Q: The target is a polymerase nucleotidyl transferase domain-containing protein from Chloroflexota.

Target sequence: MTALATETQLQALRERMRREQARAAKRAAEARAYLPEIVRILVARYGATRVVLFGSLARGDFDEDSDIDIAADNLAGVRLYRAMGELSRNAPCWVDLKPLDELPPAFCARVQDE

Starting antibody Fv, numbered sequentially along each chain: VH: EVQLQQSGPELVQPGASVKISCKTSGYTSTNPHRHWVKQSHGKSLEWIGGIHLVSGQKSYKQSFKDKATLTVDKSSSTAYMELNSLTSEDSAVYYCATAGFDYWGQGTLVTVSA VL: DILLTQSPAILSVSPGERVSFSCRASQSIGMLVHWFQQRINGSPRLLIEYAIVLESGIPSRFSGSGSGTDFTLTINSVESEDIADYYCQQQLTKYSTFGSGTKLEIK

The predicted pose of the binder on its target:
């Protein structure tokens, strides 16, 4: 069964995959469009001097369930959690915010500063 | 002056569906998320899901994925929640709220007839 | 899912007394805990954000403390208008959770 499919079944599968890819691409574009606002908030309101994008948005495999993964310096205690909440209130998807010194260097190499 | 106005109480029969509205008035351009919360009589608050008014992106608590459907009307700043296949366990007050839960609607009582 | 356990279920105190509400998380949630007041027939009202930050317009007799897994809401001198149910909430993930609630009664 799974090894053999009709041309109609294959065409339907291709169309579904195209729609899923289009939704994911639209969501990623919306997320990327919000990045300047994230940087502005973190720098202007929370005193960040470095802001790093990582995770699936940085890698390019952002999907319908993905979060925006951001790291920034100068975030500790309640400031970290307040920044995360503020960023997520306006973003089209959840913003997962981490202190920059908690990230492995390999993740930081993907996207530097914005 | 942010206000969330919900539709009025509903008395329905088991197996029916109901659609609750949550309209925003006042300034809300910086908080486009709407969350839905269930409260059965004499019981705690239970988060159902949330929706972004602009993008239409939504998330659900797993137990509500087959019960609730969240939609938006962008032009009127109105969020909707449809509850399907109603049972007596669905009798509750349903609230909408903004992200951060700093503004709440007045609640909508749904009573599924005994 | 992150579970929030509130204790006790009912607090009964006299006016002017100090009262504390406990909220315990099943895993560390940092300071992403909020506290709500719900009077009878009312909608929930945000009191405390991020475990410790008093919401604008809330009387200074309310305060919050804690981090990690153990959180406390305190009223340092209870007034009759404080009769209500009190809930904690976590917002660490996009899948929010509310605590079981504590009912405050005034003798």
């Amino acid at each position: 069964m799974t090894a053999l499919a009709t041309e109609t079944q294959l065409q339907a599968l291709r169309e579904r995959m195209r729609r899923e890819q289009a939704r994911a691409a639209k969501r990623a574009a919306e997320a990327r469009a919000y990045l300047p606002e994230i940087v502005r908030i973190l720098v202007a309101r929370y005193g960040a001097t470095r802001v790093v994008l990582f995770g699936s948005l940085a890698r390019g495999d952002f999907d319908e369930d993905s979060d925006i993964d951001i790291a920034a310096d100068n975030l500790a205690g309640v400031r970290l959690y307040r920044a995360m909440g503020e960023l997520s209130r306006n973003a089209p998807c959840w913003v997962d915010l981490k202190p920059l010194d908690e990230l492995p260097p390999a993740f930081c190499a993907r996207v530097q500063d914005e | 002056e942010v206000q969330l106005q919900q539709s009025g109480p509903e008395l329905v029969q088991p197996g029916a569906s109901v659609k609750i509205s949550c309209k925003t008035s006042g300034y809300t351009s910086t908080n486009p998320h709407r969350h839905w919360v269930k409260q059965s009589h004499g019981k705690s608050l239970e988060w159902i899901g949330g929706i972004h008014l602009v993008s239409g992106q939504k998330s659900y608590k797993q137990s509500f994925k087959d019960k609730a459907t969240l939609t938006v009307d962008k032009s009127s700043s109105t969020a909707y929640m449809e509850l399907n296949s109603l049972t007596s366990e669905d009798s509750a007050v349903y609230y909408c709220a903004t992200a951060g839960f700093d503004y709440w609607g007045q609640g909508t009582l749904v009573t599924v007839s005994a | 899912d992150i579970l929030l356990t509130q204790s006790p279920a009912i607090l009964s105190v006299s006016p002017g007394e100090r009262v504390s509400f406990s909220c315990r998380a099943s895993q560390s949630i940092g300071m992403l805990v909020h506290w709500f007041q719900q009077r009878i027939n009312g909608s929930p009202r945000l009191l405390i954000e991020y475990a410790i930050v008093l919401e604008s317009g809330i009387p200074s007799r309310f305060s919050g403390s804690g981090s990690g897994t153990d959180f406390t809401l305190t009223i340092n001198s209870v007034e009759s208008e404080d009769i209500a149910d009190y809930y904690c909430q976590q917002q660490l993930t996009k899948y929010s959770t509310f605590g079981s609630g504590t009912k405050l009664e005034i003798k």

A: Every structure here, and every gain, loss or tie in binding, is a computed estimate rather than a measurement.

Q: What does L:G30E do, in CDR-L1 of the light chain?

A: Computed binding goes down. The glycine only grazes Y81 (unprefixed residues are the target's). Glutamate adds bulk and negative charge there, but the variant has no reliable pose to show which matters.

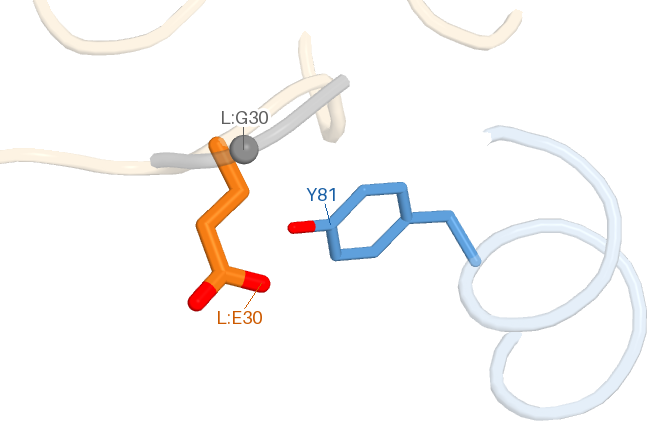
L:G30E beside Y81, with the old side chain gray, the new one orange and target residues blue. Each close-up shows one of several predicted models, with close polar atoms joined by dashes; a bond that most other predictions lack is treated as absent in the text.

Q: What about H:T30V/H:A99K/L:V53F/L:L92G?

A: It ranks lower than the start. Originally, H:T30 makes a backbone hydrogen bond to N90, H:A99 rests against R89, L:V53 meets R82 and L:L92 brushes W94. Lysine near R89 could be repelled, but the pose is uncertain and no substitution is isolated.

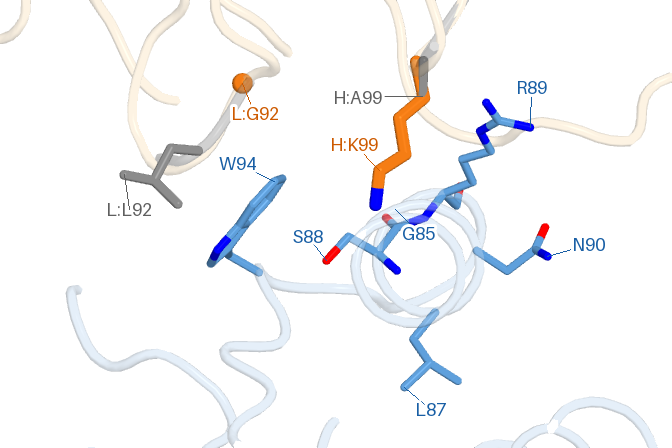
H:A99K and L:L92G overlaid on the earlier pose, near R89, N90 and W94.

Q: And H:T30V/H:S55P/L:E49N/L:V53T?

A: This set is predicted to weaken binding. Asparagine removes the charge behind the salt bridge from framework residue L:E49 to R89, while proline constrains CDR-H2 near E30 and P92. Either could hurt, as could the changes beside N90 and R82; no dependable pose emerges.

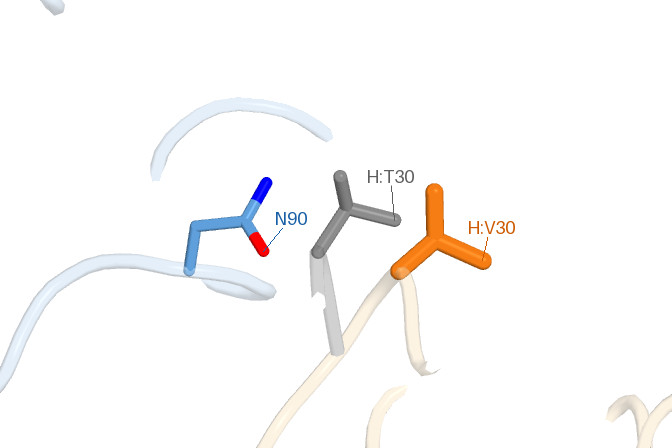
H:T30V overlaid on the earlier pose, next to N90.

Q: How does H:A99N/L:Q91R/L:T93S/L:K94R fare?

A: It ranks lower. In CDR-L3, L:K94 forms a salt bridge with D67, hydrogen-bonds to the D65 backbone and lies against W94, which L:Q91 and L:T93 skim. Arginine keeps that charge in a different shape, but with the placement unresolved and H:A99 also changing beside R89, the cause is unclear.

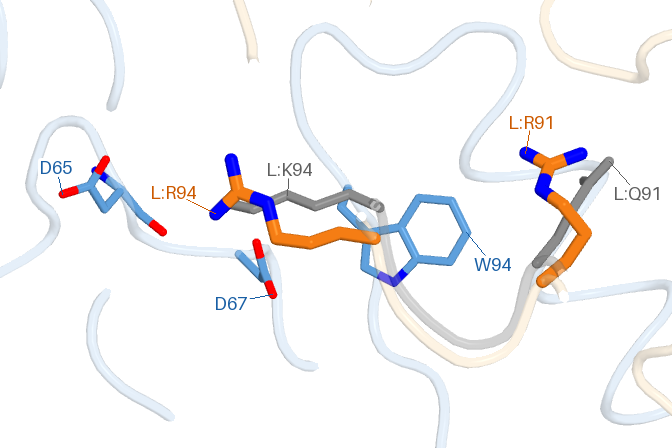
L:K94R and L:Q91R overlaid on the earlier pose, near D65, D67 and W94.

Q: What happens with H:N31L in CDR-H1?

A: Computed binding is about unchanged, and the start remains the current lead. Leucine finds no lasting contact, and the backbone hydrogen bonds from H:N31 and H:T30 to N90 both disappear. They therefore seem to contribute little.

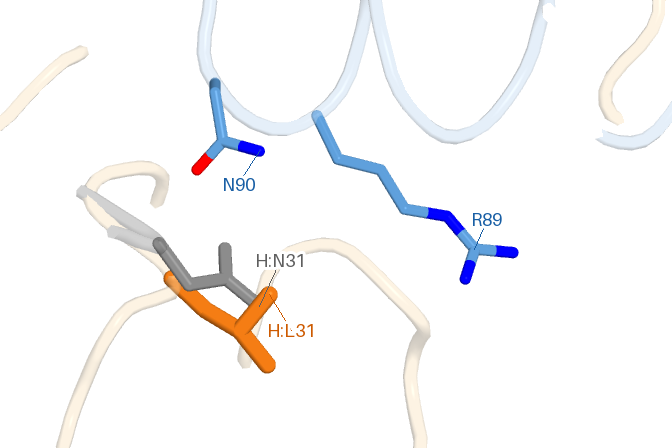
H:N31L near R89 and N90.

Q: What of H:S29G/H:A99S/L:L32S/L:Y50R?

A: Computed binding goes down. L:L32 and L:Y50 normally cover Y81, and L:Y50 also meets R82. Serine offers less nonpolar surface, and arginine brings like charge toward R82. These are only possible causes, since the pose is unreliable and the heavy chain also changes near N90 and R89.

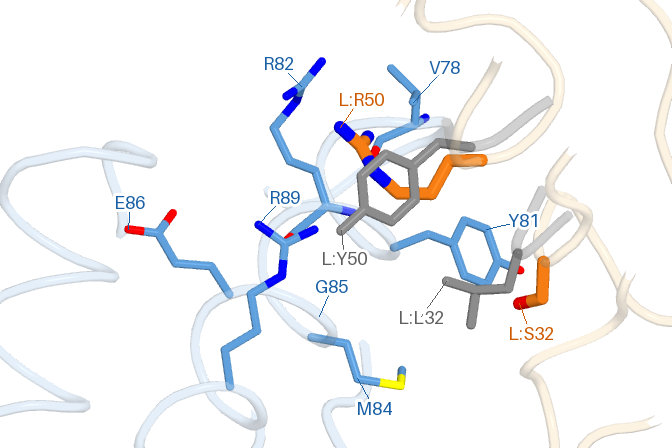
L:Y50R and L:L32S overlaid on the earlier pose, near Y81, R82 and M84.

Q: What does L:G30L give?

A: It ranks lower. Leucine might be expected to improve on glycine's faint contact with the Y81 ring, but the model cannot place this variant with confidence. Hydrophobicity alone is apparently not enough.

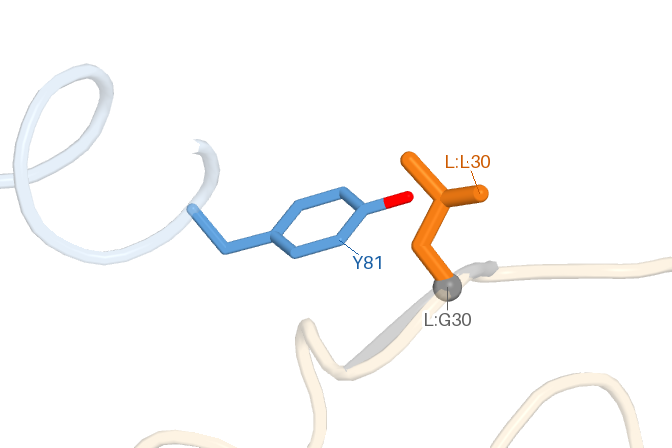
L:G30L overlaid on the earlier pose, beside Y81.

Q: And L:E49H?

A: It is predicted to weaken binding. Histidine lacks the negative charge that pairs L:E49 with R89. Losing that attraction is a plausible cause, though there is no trustworthy pose to check.

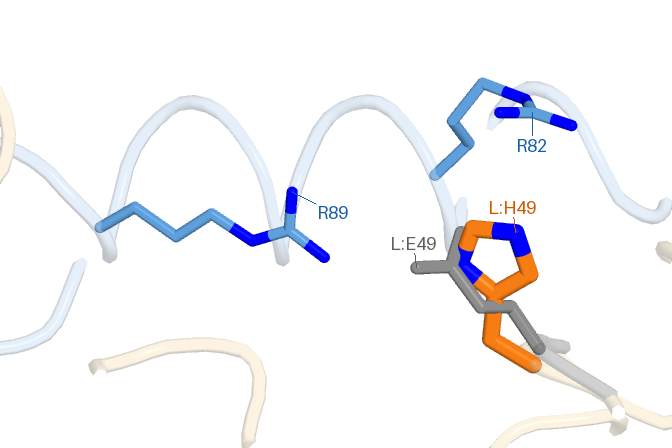
L:E49H overlaid on the earlier pose, near R82 and R89.

Q: What does H:Q57W do in CDR-H2?

A: Computed binding goes up sharply, making this the current lead. Glutamine hydrogen-bonds to R27 and E30 and lies against R27 and P92. Tryptophan keeps a hydrogen bond to E30 and spreads across R27, E30, F62, P92 and C93. Its broad indole probably buries more surface while still supplying an NH donor.

Elsewhere, H:H33 settles against P92 and L:L92 gains a backbone hydrogen bond to W94. L:K94 moves clear of the like-charged R27 but loses its D67 salt bridge, and the bond from H:T30 to N90 goes too.

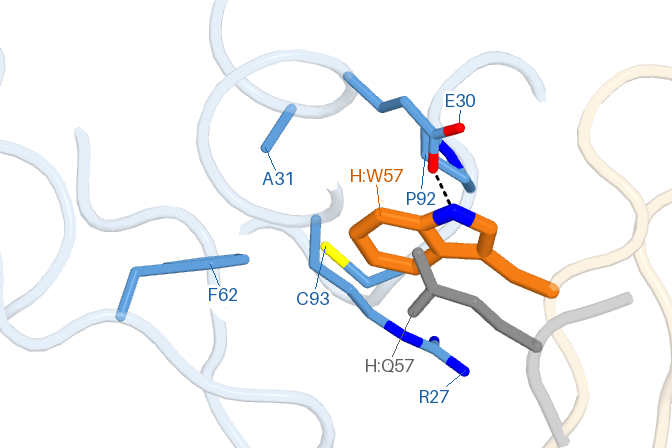
H:Q57W among R27, E30, F62, P92 and C93.

Q: On that background, what about L:G30K?

A: It ranks higher and joins H:Q57W in the current lead. Lysine presses against Y81, which glycine hardly reaches. The salt bridge from L:K94 to D67 returns, while the bond from L:L92 to W94 is lost. A long, flexible, positive side chain may suit the aromatic ring better than glutamate or leucine, although those variants lack H:W57, so the comparison is imperfect.

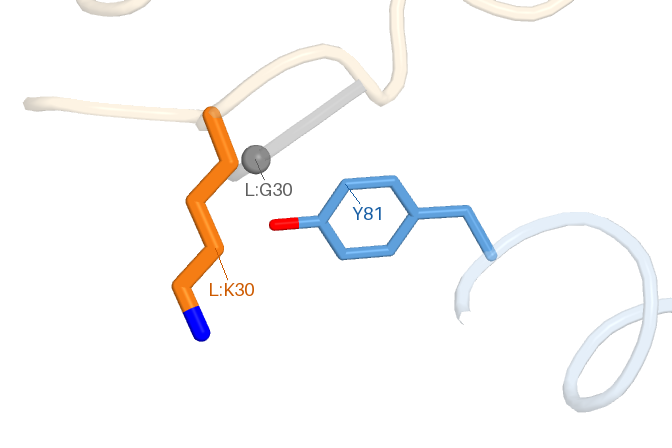
L:G30K beside Y81.

Q: How does H:P32G/H:H52Y/L:Y50V/L:L92I compare?

A: Computed binding goes down. H:Y52 keeps the histidine's contact with P92 and its bond to the N90 backbone, and adds A91. Positions H:32 and L:92 stay peripheral. L:V50 still meets R82 but loses Y81.

Meanwhile, H:H33 trades its S88 backbone bond for one to R89 and stops nestling against that residue, and H:W57 loses its E30 hydrogen bond. New contacts, including H:W57 with E64, apparently do not compensate, but no single substitution can be blamed.

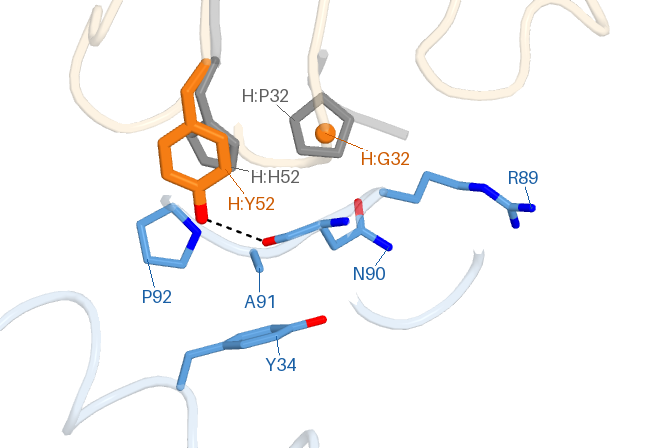
H:H52Y and H:P32G near R89, N90, A91 and P92.

Q: What about H:H33V in CDR-H1?

A: It is predicted to weaken binding greatly. The histidine hydrogen-bonds to the backbones of S88 and A91 while fitting against R89 and P92. Valine's shorter side chain cannot make those bonds, and the variant has no credible pose, which suggests that this histidine anchors the antibody.

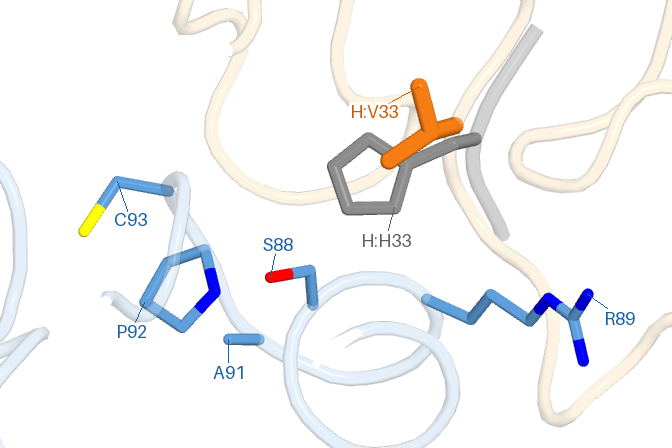
H:H33V near S88, R89, A91 and P92.

Q: And L:Y50S in CDR-L2?

A: It ranks lower. Tyrosine lies against both Y81 and R82, whereas serine just skims Y81. A hydroxyl evidently cannot stand in for the ring, consistent with the lower-ranking combinations containing valine or arginine here.

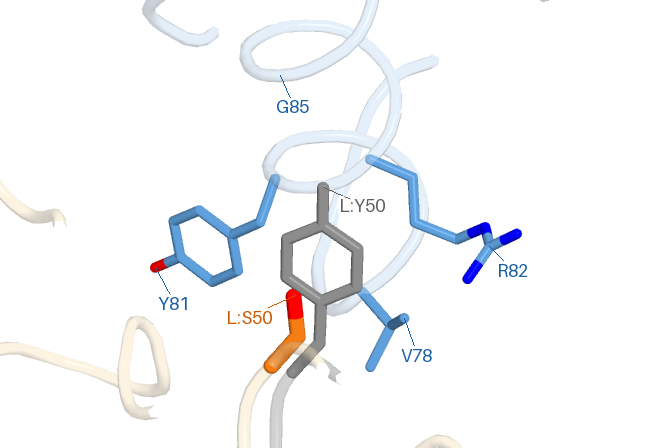
L:Y50S near Y81 and R82.

Q: What happens with L:E49W?

A: Computed binding goes down steeply. In the current lead, the glutamate is only in marginal contact with R89, as is its replacement, and H:P32 gains contact with N90. The contacts do not explain so large a drop. Like histidine and asparagine, tryptophan removes negative charge near R82 and R89, which may matter even without a steady salt bridge.

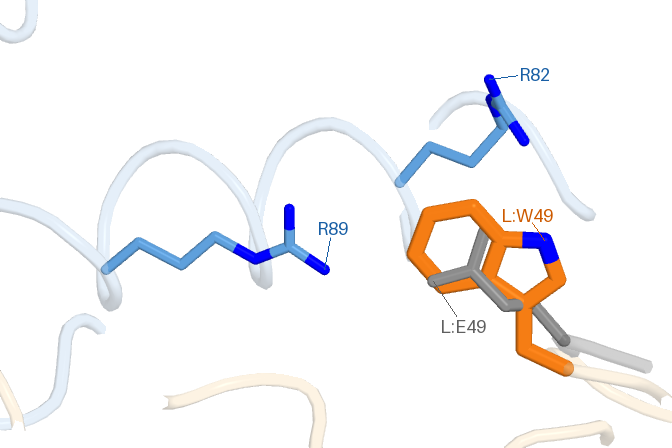
L:E49W near R82 and R89.

Q: What does H:W57Y do?

A: It is predicted to weaken binding. Tyrosine retains R27, P92 and C93 but loses F62 and E30, including the hydrogen bond, while H:P32 picks up N90. Like glutamine, it seems too small to cover the patch that tryptophan spans.

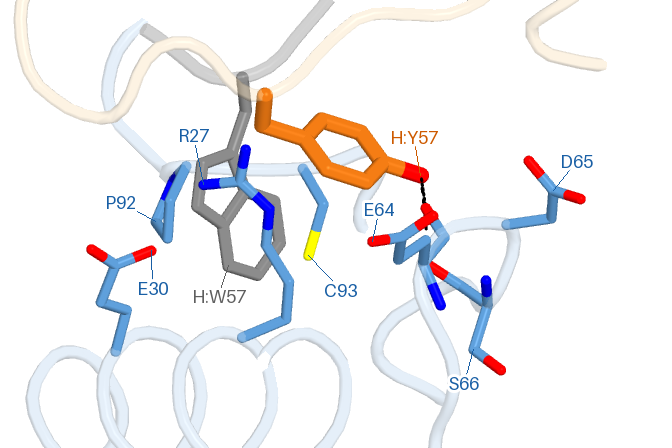
H:W57Y near R27, E30, P92 and C93.

Q: How does H:T30G/H:N31D/L:M31L/L:S96R fare?

A: It ranks higher, and the whole set enters the current lead. L:L31 keeps methionine's contacts with V78 and Y81 and adds G77. L:R96 reaches W94, where serine has no stable contact; arginine often pairs well with aromatic rings. H:D31 lies against R89 as asparagine does, now with a complementary charge, though no salt bridge appears. H:G30 brushes R89 where threonine brushes N90.

H:W57 also gains A31, and H:A99 loses R89. The credit cannot be divided among these substitutions.

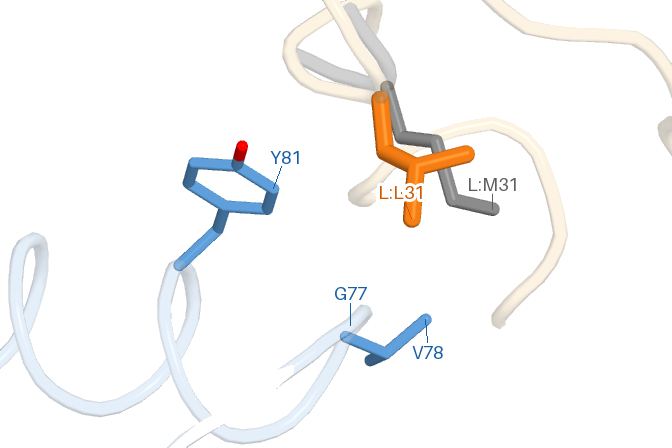
L:M31L beside G77, V78 and Y81.

Q: Which design is best overall?

A: The one carrying H:T30G/H:N31D/H:Q57W/L:G30K/L:M31L/L:S96R. It ranks far higher than the start, with moderate confidence in its predicted interface.

Final sequence: VH: EVQLQQSGPELVQPGASVKISCKTSGYTSGDPHRHWVKQSHGKSLEWIGGIHLVSGWKSYKQSFKDKATLTVDKSSSTAYMELNSLTSEDSAVYYCATAGFDYWGQGTLVTVSA VL: DILLTQSPAILSVSPGERVSFSCRASQSIKLLVHWFQQRINGSPRLLIEYAIVLESGIPSRFSGSGSGTDFTLTINSVESEDIADYYCQQQLTKYRTFGSGTKLEIK

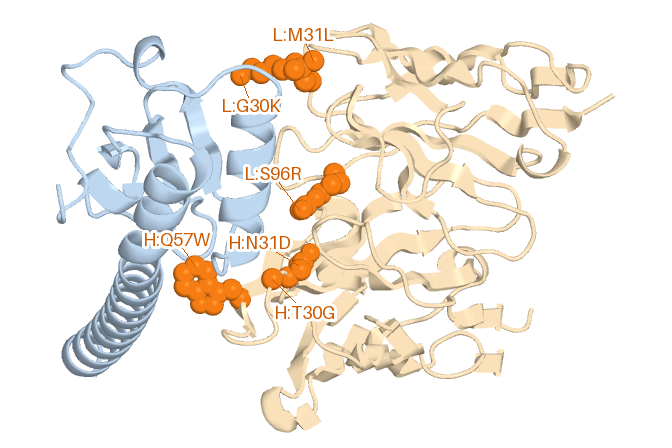
The final complex, with the target pale blue, the binder pale orange and side chains that differ from the start as orange spheres.

Q: What does this target want from a binder?

A: The predictions favor tryptophan at H:57, covering the patch around R27, F62 and P92 and hydrogen-bonding to E30, together with histidine at H:33, bonding to the S88 and A91 backbones. On the helix bearing Y81, they favor an aromatic ring at L:50, lysine at L:30 and glutamate at L:49, which forms a salt bridge with R82 in the final model.

With less direct evidence, they support leucines at L:31 and L:32 against Y81, lysine at L:94 for D67, arginine at L:96 against W94 and aspartate at H:31 beside R89. They argue against shrinking H:57 or L:50, stripping H:33 of its hydrogen bonds, removing the charge at L:49, or placing glutamate or leucine at L:30, at least in the starting design.